Side-chain replacements in a minibinder for an archaeal S-adenosylmethionine decarboxylase

The target, S-adenosylmethionine decarboxylase proenzyme from Archaea: MKIEVGIQVISEICGCNPDIISKKEVLGPLLDKIVEEVGLTVLTHRHHQFKPGGVTSFYMLAESHLALHTWPEYGYCALDIFTCGDRNKALEASRRISKVLEAEDVKERVISRGVEEFEQKIKIKKAVTAFH

The starting design, a 64-residue minibinder: SRLRELFEENEPRMREYLGDDEDYEFYREMYEHFLKSGNEESIEFFESILFKLEDEIEAEERKN

Co-folded model of the target and the binder:
Amino acid sequence: MKIEVGIQVISEICGCNPDIISKKEVLGPLLDKIVEEVGLTVLTHRHHQFKPGGVTSFYMLAESHLALHTWPEYGYCALDIFTCGDRNKALEASRRISKVLEAEDVKERVISRGVEEFEQKIKIKKAVTAFH
Amino acid sequence: SRLRELFEENEPRMREYLGDDEDYEFYREMYEHFLKSGNEESIEFFESILFKLEDEIEAEERKN
Repeated sequence: MKIEVGIQVISEICGCNPDIISKKEVLGPLLDKIVEEVGLTVLTHRHHQFKPGGVTSFYMLAESHLALHTWPEYGYCALDIFTCGDRNKALEASRRISKVLEAEDVKERVISRGVEEFEQKIKIKKAVTAFH
Repeated sequence: SRLRELFEENEPRMREYLGDDEDYEFYREMYEHFLKSGNEESIEFFESILFKLEDEIEAEERKN
């Protein structure tokens, strides 16, 4: 039995609209709205503007994060969401972000962090050590 | 660690380039968060941001 204690969503978001991903004054409010509507609890956040275009957006969540970095010159965005116990919110946020960026293609990896496999490895290591 | 070396090597230049203690503190908070996490995927993500920032700093320095 596997107990999921966290989830990470890593997405390469391609074919994004450059007009949306170039300036924080356009991208920032769109992300803020998604994060709020999905119900993620944000401790602090910031949008940083790169020159001549490109935005890094970071949301510090309780013991987790949501971060997006954009390359308007390639129409490309990298998304990293790590949440503890908010699987459905992480997946929904990822879906809404890709849609608002008008992405043509998304390569998404979902990594589940499980307790049962970790416990088995710990028990095996303890057994080996005990032979001393 | 690689992240620690990358961040510390660029820290003075980042502080001067960003020009706003709030912007610098934002990157420092990210650094501390990712350093604690030990999550390789997130660390690689943050490192790519630092590389882009370094490239922008170098480009700005050439103009001056």

The site lay mostly on the target's strands. It combined hydrophobic side chains (I10, F58, M60, W71, F82) with polar and charged ones (Q8, R46, H48, H65, H69, D80, R109, R113), and a loop supplied F50 and K51. The binder's second helix ran from target R46 past F58 to H65, and its third from target Q8 past H69 to the F50 loop.

Every structure and binding effect here came from prediction rather than measurement, and is presumably a reasonable guess. Each trial was compared with the parent sequence, meaning the best design up to that point.

Trial 1. The replacement Y27F was made in the second helix, where the tyrosine rested against target H48. When it was modeled, the complex was stabilized. F27 kept H48 and also reached target F50, while binder M30 gained contact with target T56. Removing the hydroxyl probably let the ring settle better beside a nonpolar neighbor. Y27F was carried forward.

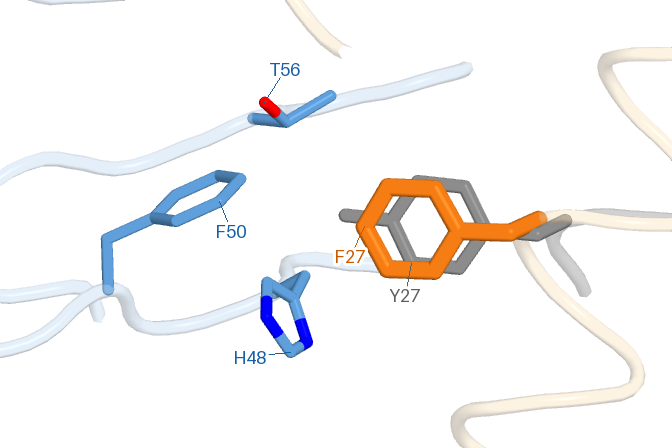
Y27F with target H48, F50 and T56, showing the old side chain in gray, the new one in orange and target residues in blue. These views use one predicted model apiece and draw its polar contacts as dashes; the description keeps to bonds found in a majority of the models.

Trial 2. N39L changed a residue in the loop between the second and third helices, where the asparagine hydrogen-bonded to target Q8. Against the parent sequence, the variant won on predicted affinity. L39 gave up that bond and lay against target F82 and R113, and binder E41 gained a salt bridge to R113. Nonpolar contact and the added ion pair apparently outweighed the hydrogen bond. N39L joined the parent sequence.

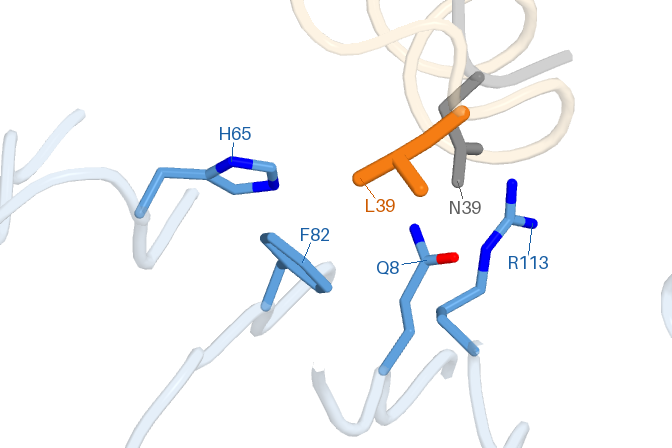
N39L with target Q8, H65, F82 and R113.

Trial 3. S37I altered the end of the second helix, where the serine had no persistent contact with the target. By the model's reckoning, the variant was about as good a binder as the parent sequence. I37 only grazed target E63, H65 and F82, probably burying too little surface to matter. The serine stayed.

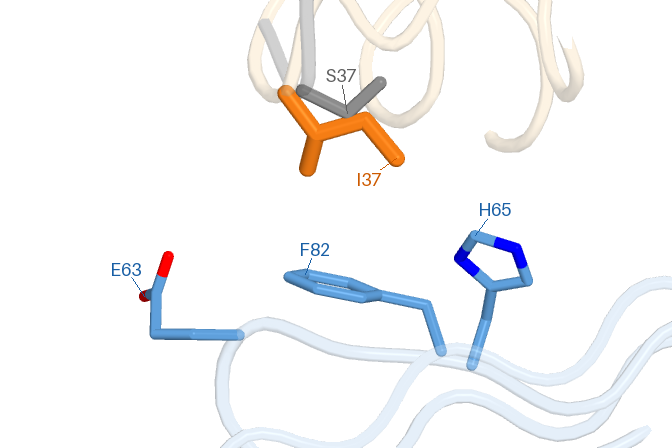
S37I with target E63, H65 and F82.

Trial 4. S48F was made in the third helix, where the serine lay against target W71. Predicted affinity was flagged as essentially flat. F48 also met W71. Binder I49 gained target F50 and W71, and binder F45 gained I10 but lost A67 and L68, while binder K52 lost a salt bridge to target E73. The larger ring seemed to redistribute contacts with no net benefit, and it was not kept.

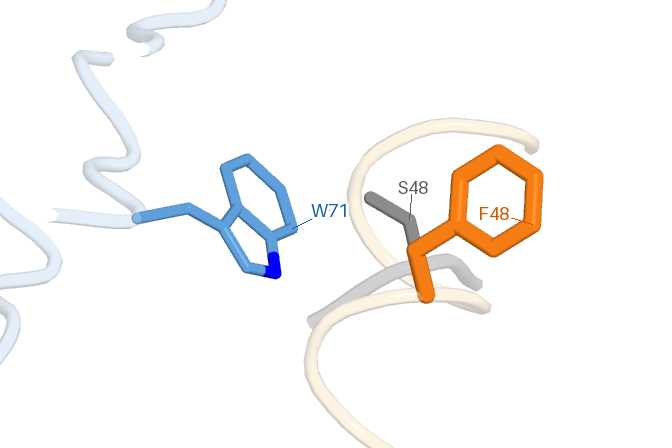
S48F with target W71.

Trial 5. F26L replaced a second-helix ring that touched target R46, H48, T56 and F58. The model's call was that binding went down. L26 no longer reached T56. Binder D23 gained a hydrogen bond to H48, but the salt bridges from binder E22 and D23 to target R46 disappeared, as did that from E41 to R113. A flat ring may have supported the arginine and its aromatic neighbors better than a branched chain could. F26 was retained.

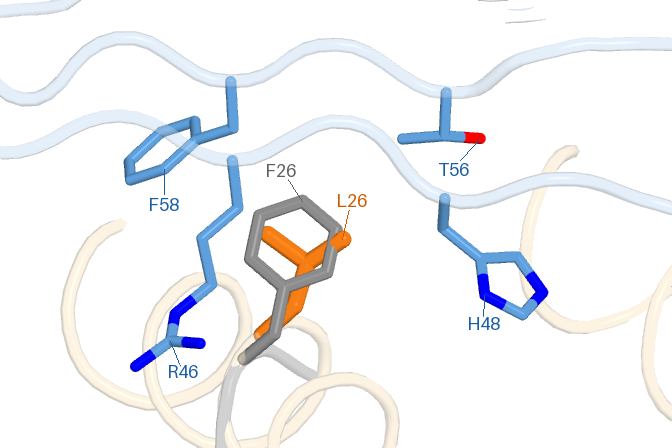
F26L with target R46, H48, T56 and F58.

Trial 6. F26W, S42G and K52M were made together. F26 sat in the patch around target R46, and S42 hydrogen-bonded to target Q8, H65 and D80. K52 touched target F50, hydrogen-bonded to the T70 backbone and paired with E73. Predicted affinity showed a steep decline from the parent sequence. The model could not place the variant reliably, so no new contacts could be read. Crowding by tryptophan or the loss of polar bonds could have contributed, but this trial could not separate them. The set was discarded.

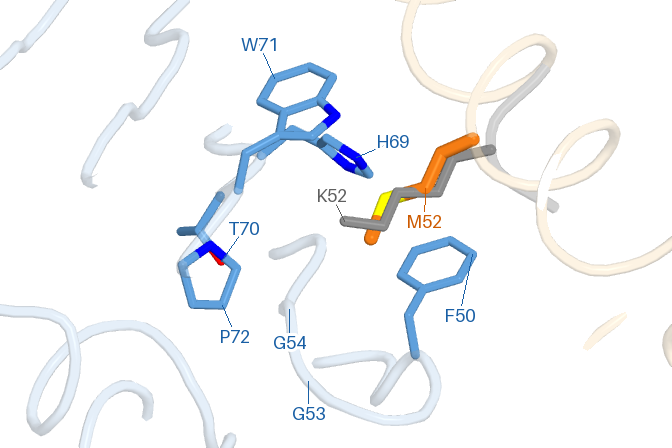
K52M with target F50, G53, G54, H69, T70, W71 and P72.

Trial 7. D23E, F26A and E29K all fell in the second helix. D23 formed a salt bridge with target R46, F26 covered the adjoining patch, and E29 touched target M60. When the three were modeled, the complex was destabilized. E23 kept the salt bridge and added a hydrogen bond to H48, but A26 touched only R46, and K29 scarcely reached M60. Binder F27 lost target F50, M30 lost T56, and K52 lost its pairing with E73. Removal of the ring was a plausible cause, in line with F26L, though it was not isolated here. None was kept.

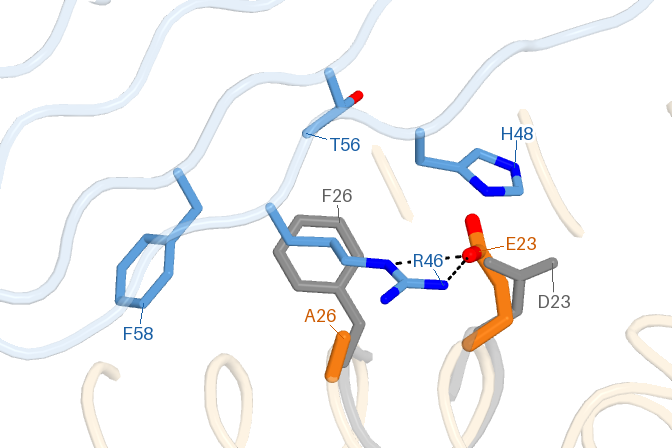
F26A and D23E with target R46, H48, T56 and F58.

Trial 8. Y17E, F26N and I49S put a replacement in each helix. Y17 brushed target K51, F26 lay among R46, H48, T56 and F58, and I49 leaned on target H69. Against the parent sequence, the variant lost heavily on predicted affinity. No trustworthy binding arrangement emerged. Exchanging several large, mostly nonpolar side chains for polar ones might have weakened the interface or the binder's own fold, and no single replacement could be blamed. The parent sequence stood.

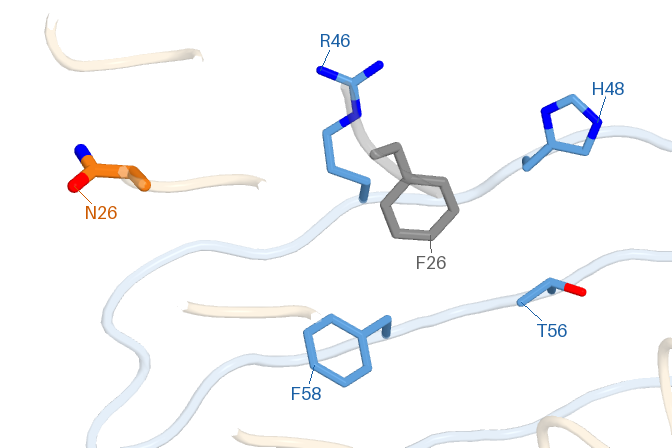
F26N with target R46, H48, T56 and F58, with the variant superimposed on the earlier design's pose.

Trial 9. Y17D, D23N and H33F were combined. Y17 lightly touched target K51, and D23 paired with R46. H33, in the second helix, nestled among target F58, M60, S64 and H65 and hydrogen-bonded to H65. By the model's reckoning, the variant was a far weaker binder than the parent sequence, and its position on the target was uncertain. Asparagine lacks the charge for a salt bridge and phenylalanine cannot make the histidine's hydrogen bond, but these possible costs could not be separated from that of Y17D. All three were dropped.

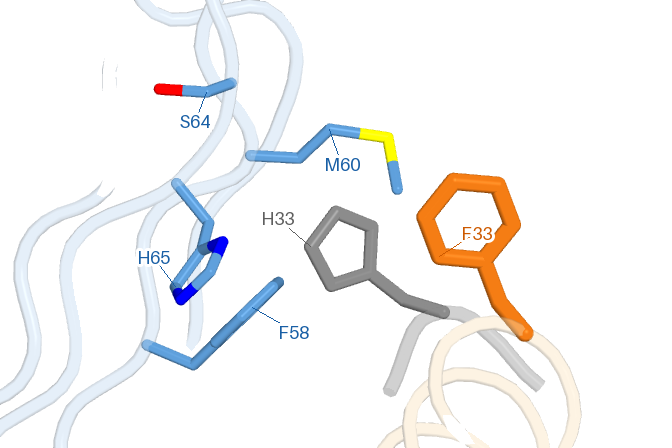
H33F with target F58, M60, S64 and H65.

Trial 10. F34L changed a second-helix residue that rested on target F58 and H65. Predicted affinity was flagged as down. L34 lost F58 and barely reached H65. Binder F27 also lost target F50, E41 lost I111, and K52 lost its salt bridge to E73. Leucine was probably too small to fill the space between the target's rings, so F34 stayed.

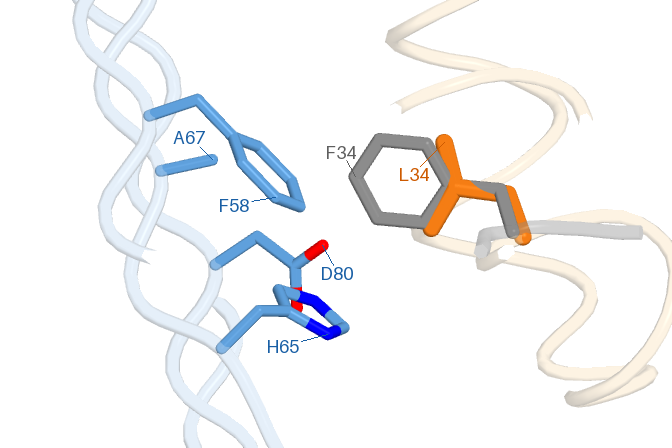
F34L with target F58, H65, A67 and D80.

Trial 11. E25D and E29M in the second helix were combined with I49V in the third. E25 had no lasting target contact, E29 touched target M60, and I49 touched H69. The model's call was that binding went up. D25 remained out of contact, M29 met F58 as well as M60, and V49 met T56 as well as H69, while binder F26 lost T56. Methionine plausibly suited the hydrophobic patch better than glutamate, and valine may have fitted more snugly, but the gain belonged to the set. All three entered the parent sequence.

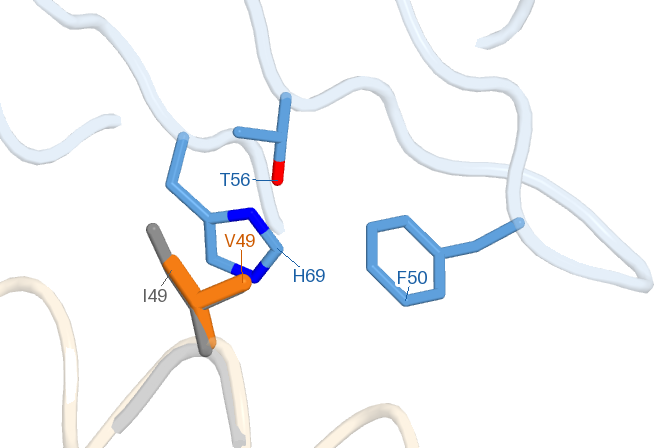
I49V with target F50, T56 and H69.

Trial 12. F27H replaced the ring lying against target H48 and F50. Predicted affinity showed a large decline from the parent sequence. H27 kept H48 but lost F50, and binder M29 picked up target T44. Like the original tyrosine, histidine carried a polar group and missed F50, suggesting a preference for a wholly nonpolar ring. That lost contact alone hardly explained so large a drop. F27 was retained.

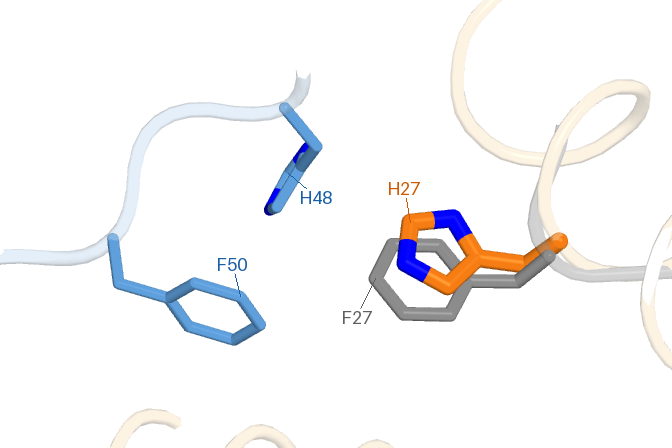
F27H with target H48 and F50.

Trial 13. S42H altered the third-helix serine that hydrogen-bonded to target Q8, H65 and D80. When it was modeled, the complex was strongly destabilized. H42 bonded to the same partners and pressed against H65, and binder F26 regained target T56. However, binder L39 lost target F82, and E41 lost both I111 and its salt bridge to R113. The bulkier side chain probably pushed its neighbors off the target even while satisfying the polar pocket. The serine stayed.

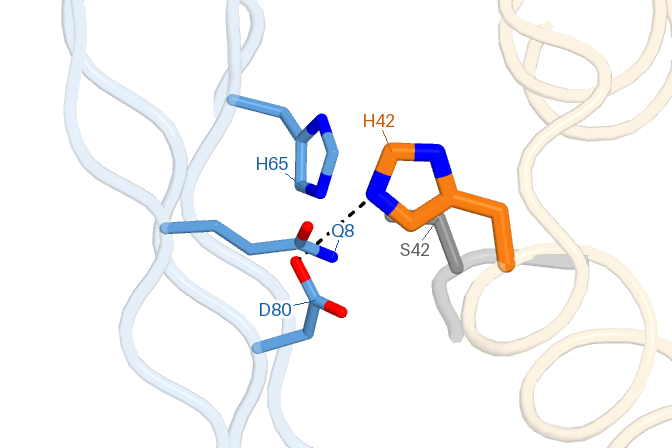
S42H with target Q8, H65 and D80.

Trial 14. H33I replaced the histidine that now touched target F58, M60 and H65 and hydrogen-bonded to H65. Against the parent sequence, the variant lost on predicted affinity. I33 kept only F58. Binder L39 shifted from target F82 to Q8 and I111, the backbone of binder S37 bonded to R113, and E41 lost I111 and its R113 salt bridge. Histidine seemingly offered both a flat surface and a polar partner for H65, which isoleucine could not. H33 was retained.

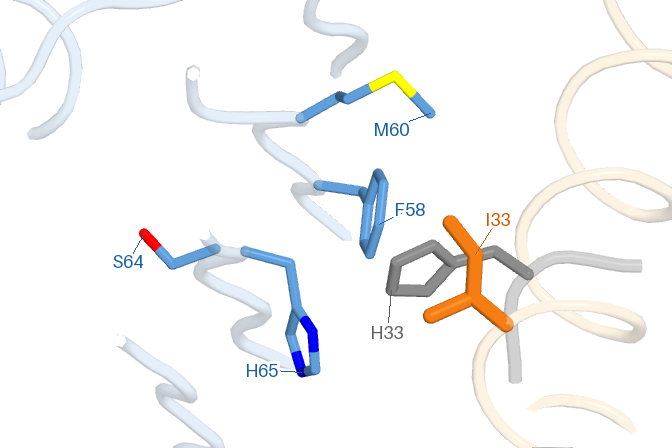
H33I with target F58, M60, S64 and H65.

Trial 15. K52M was made alone. The lysine lay along target F50 and H69, hydrogen-bonded to the T70 backbone and paired with E73. By the model's reckoning, the variant bound about as well as the parent sequence. M52 lost both polar links but kept F50 and H69 and added W71, so nonpolar contact apparently compensated. This suggested that the collapse in trial 6 owed more to F26W, S42G or the combination. The lysine stayed.

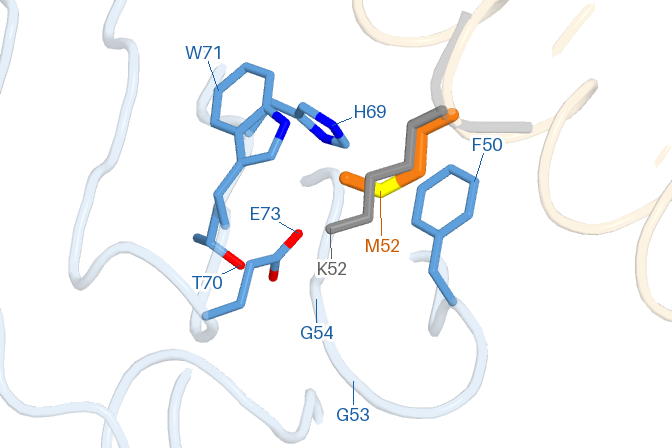
K52M with target F50, G53, G54, H69, T70, W71 and E73.

Trial 16. Y17I changed the first-helix tyrosine that just brushed target K51. Predicted affinity was flagged as down. I17 made no sustained target contact, and binder E56 lost its contact with K51, including the backbone hydrogen bond, while M29 gained target T44. The tyrosine may have helped position E56, an indirect role compatible with the poor showing of the variants carrying Y17E and Y17D. Y17 was retained.

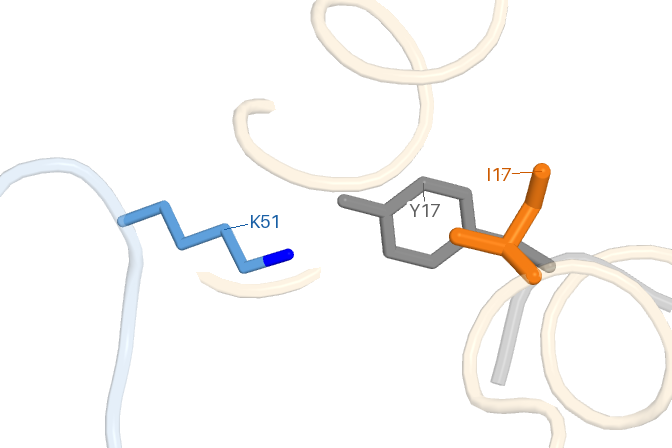
Y17I with target K51.

The best design overall came from trial 11 and carried E25D, Y27F, E29M, N39L and I49V. It was predicted to bind far better than the starting design, with a confidently modeled interface.

Its sequence: SRLRELFEENEPRMREYLGDDEDYDFFRMMYEHFLKSGLEESIEFFESVLFKLEDEIEAEERKN

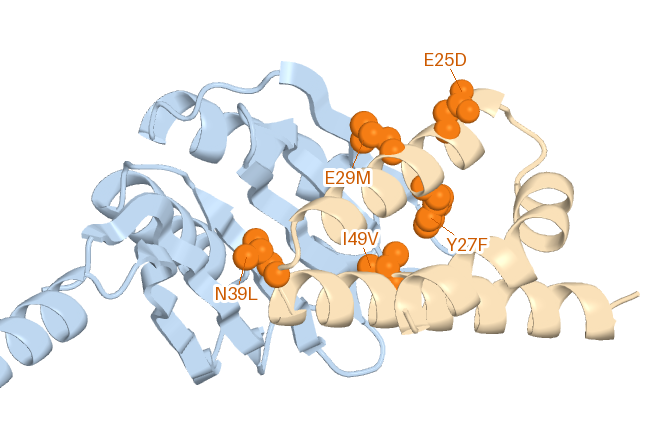
The whole final complex, with the target in pale blue, the binder in pale orange and the side chains that differ from the start as orange spheres.

The predictions favored a largely aromatic face on the binder's second helix: F26 against target R46, H48 and F58, F27 against H48 and F50, and F34 against F58 and H65. Binder H33 supplied both a ring and a hydrogen bond for target H65. The models also preferred leucine at binder position 39, beside target F82 and R113, and a small hydrogen-bonding serine at 42, among Q8, H65 and D80. Binder M29 and V49 were favored only as part of a set.

Binder D23 paired with target R46, and E41 with R109 and R113. Binder M30, F45, L53 and E56 also lined the interface, although these and E41 were never replaced. Position 52 accepted lysine or methionine, and added hydrophobic bulk at 37 or 48 brought no predicted gain. The predictions argued against shrinking the rings at 26 or 34, putting a polar ring at 27, losing the histidine at 33, enlarging 42, or treating Y17 as dispensable because it touched the target so lightly.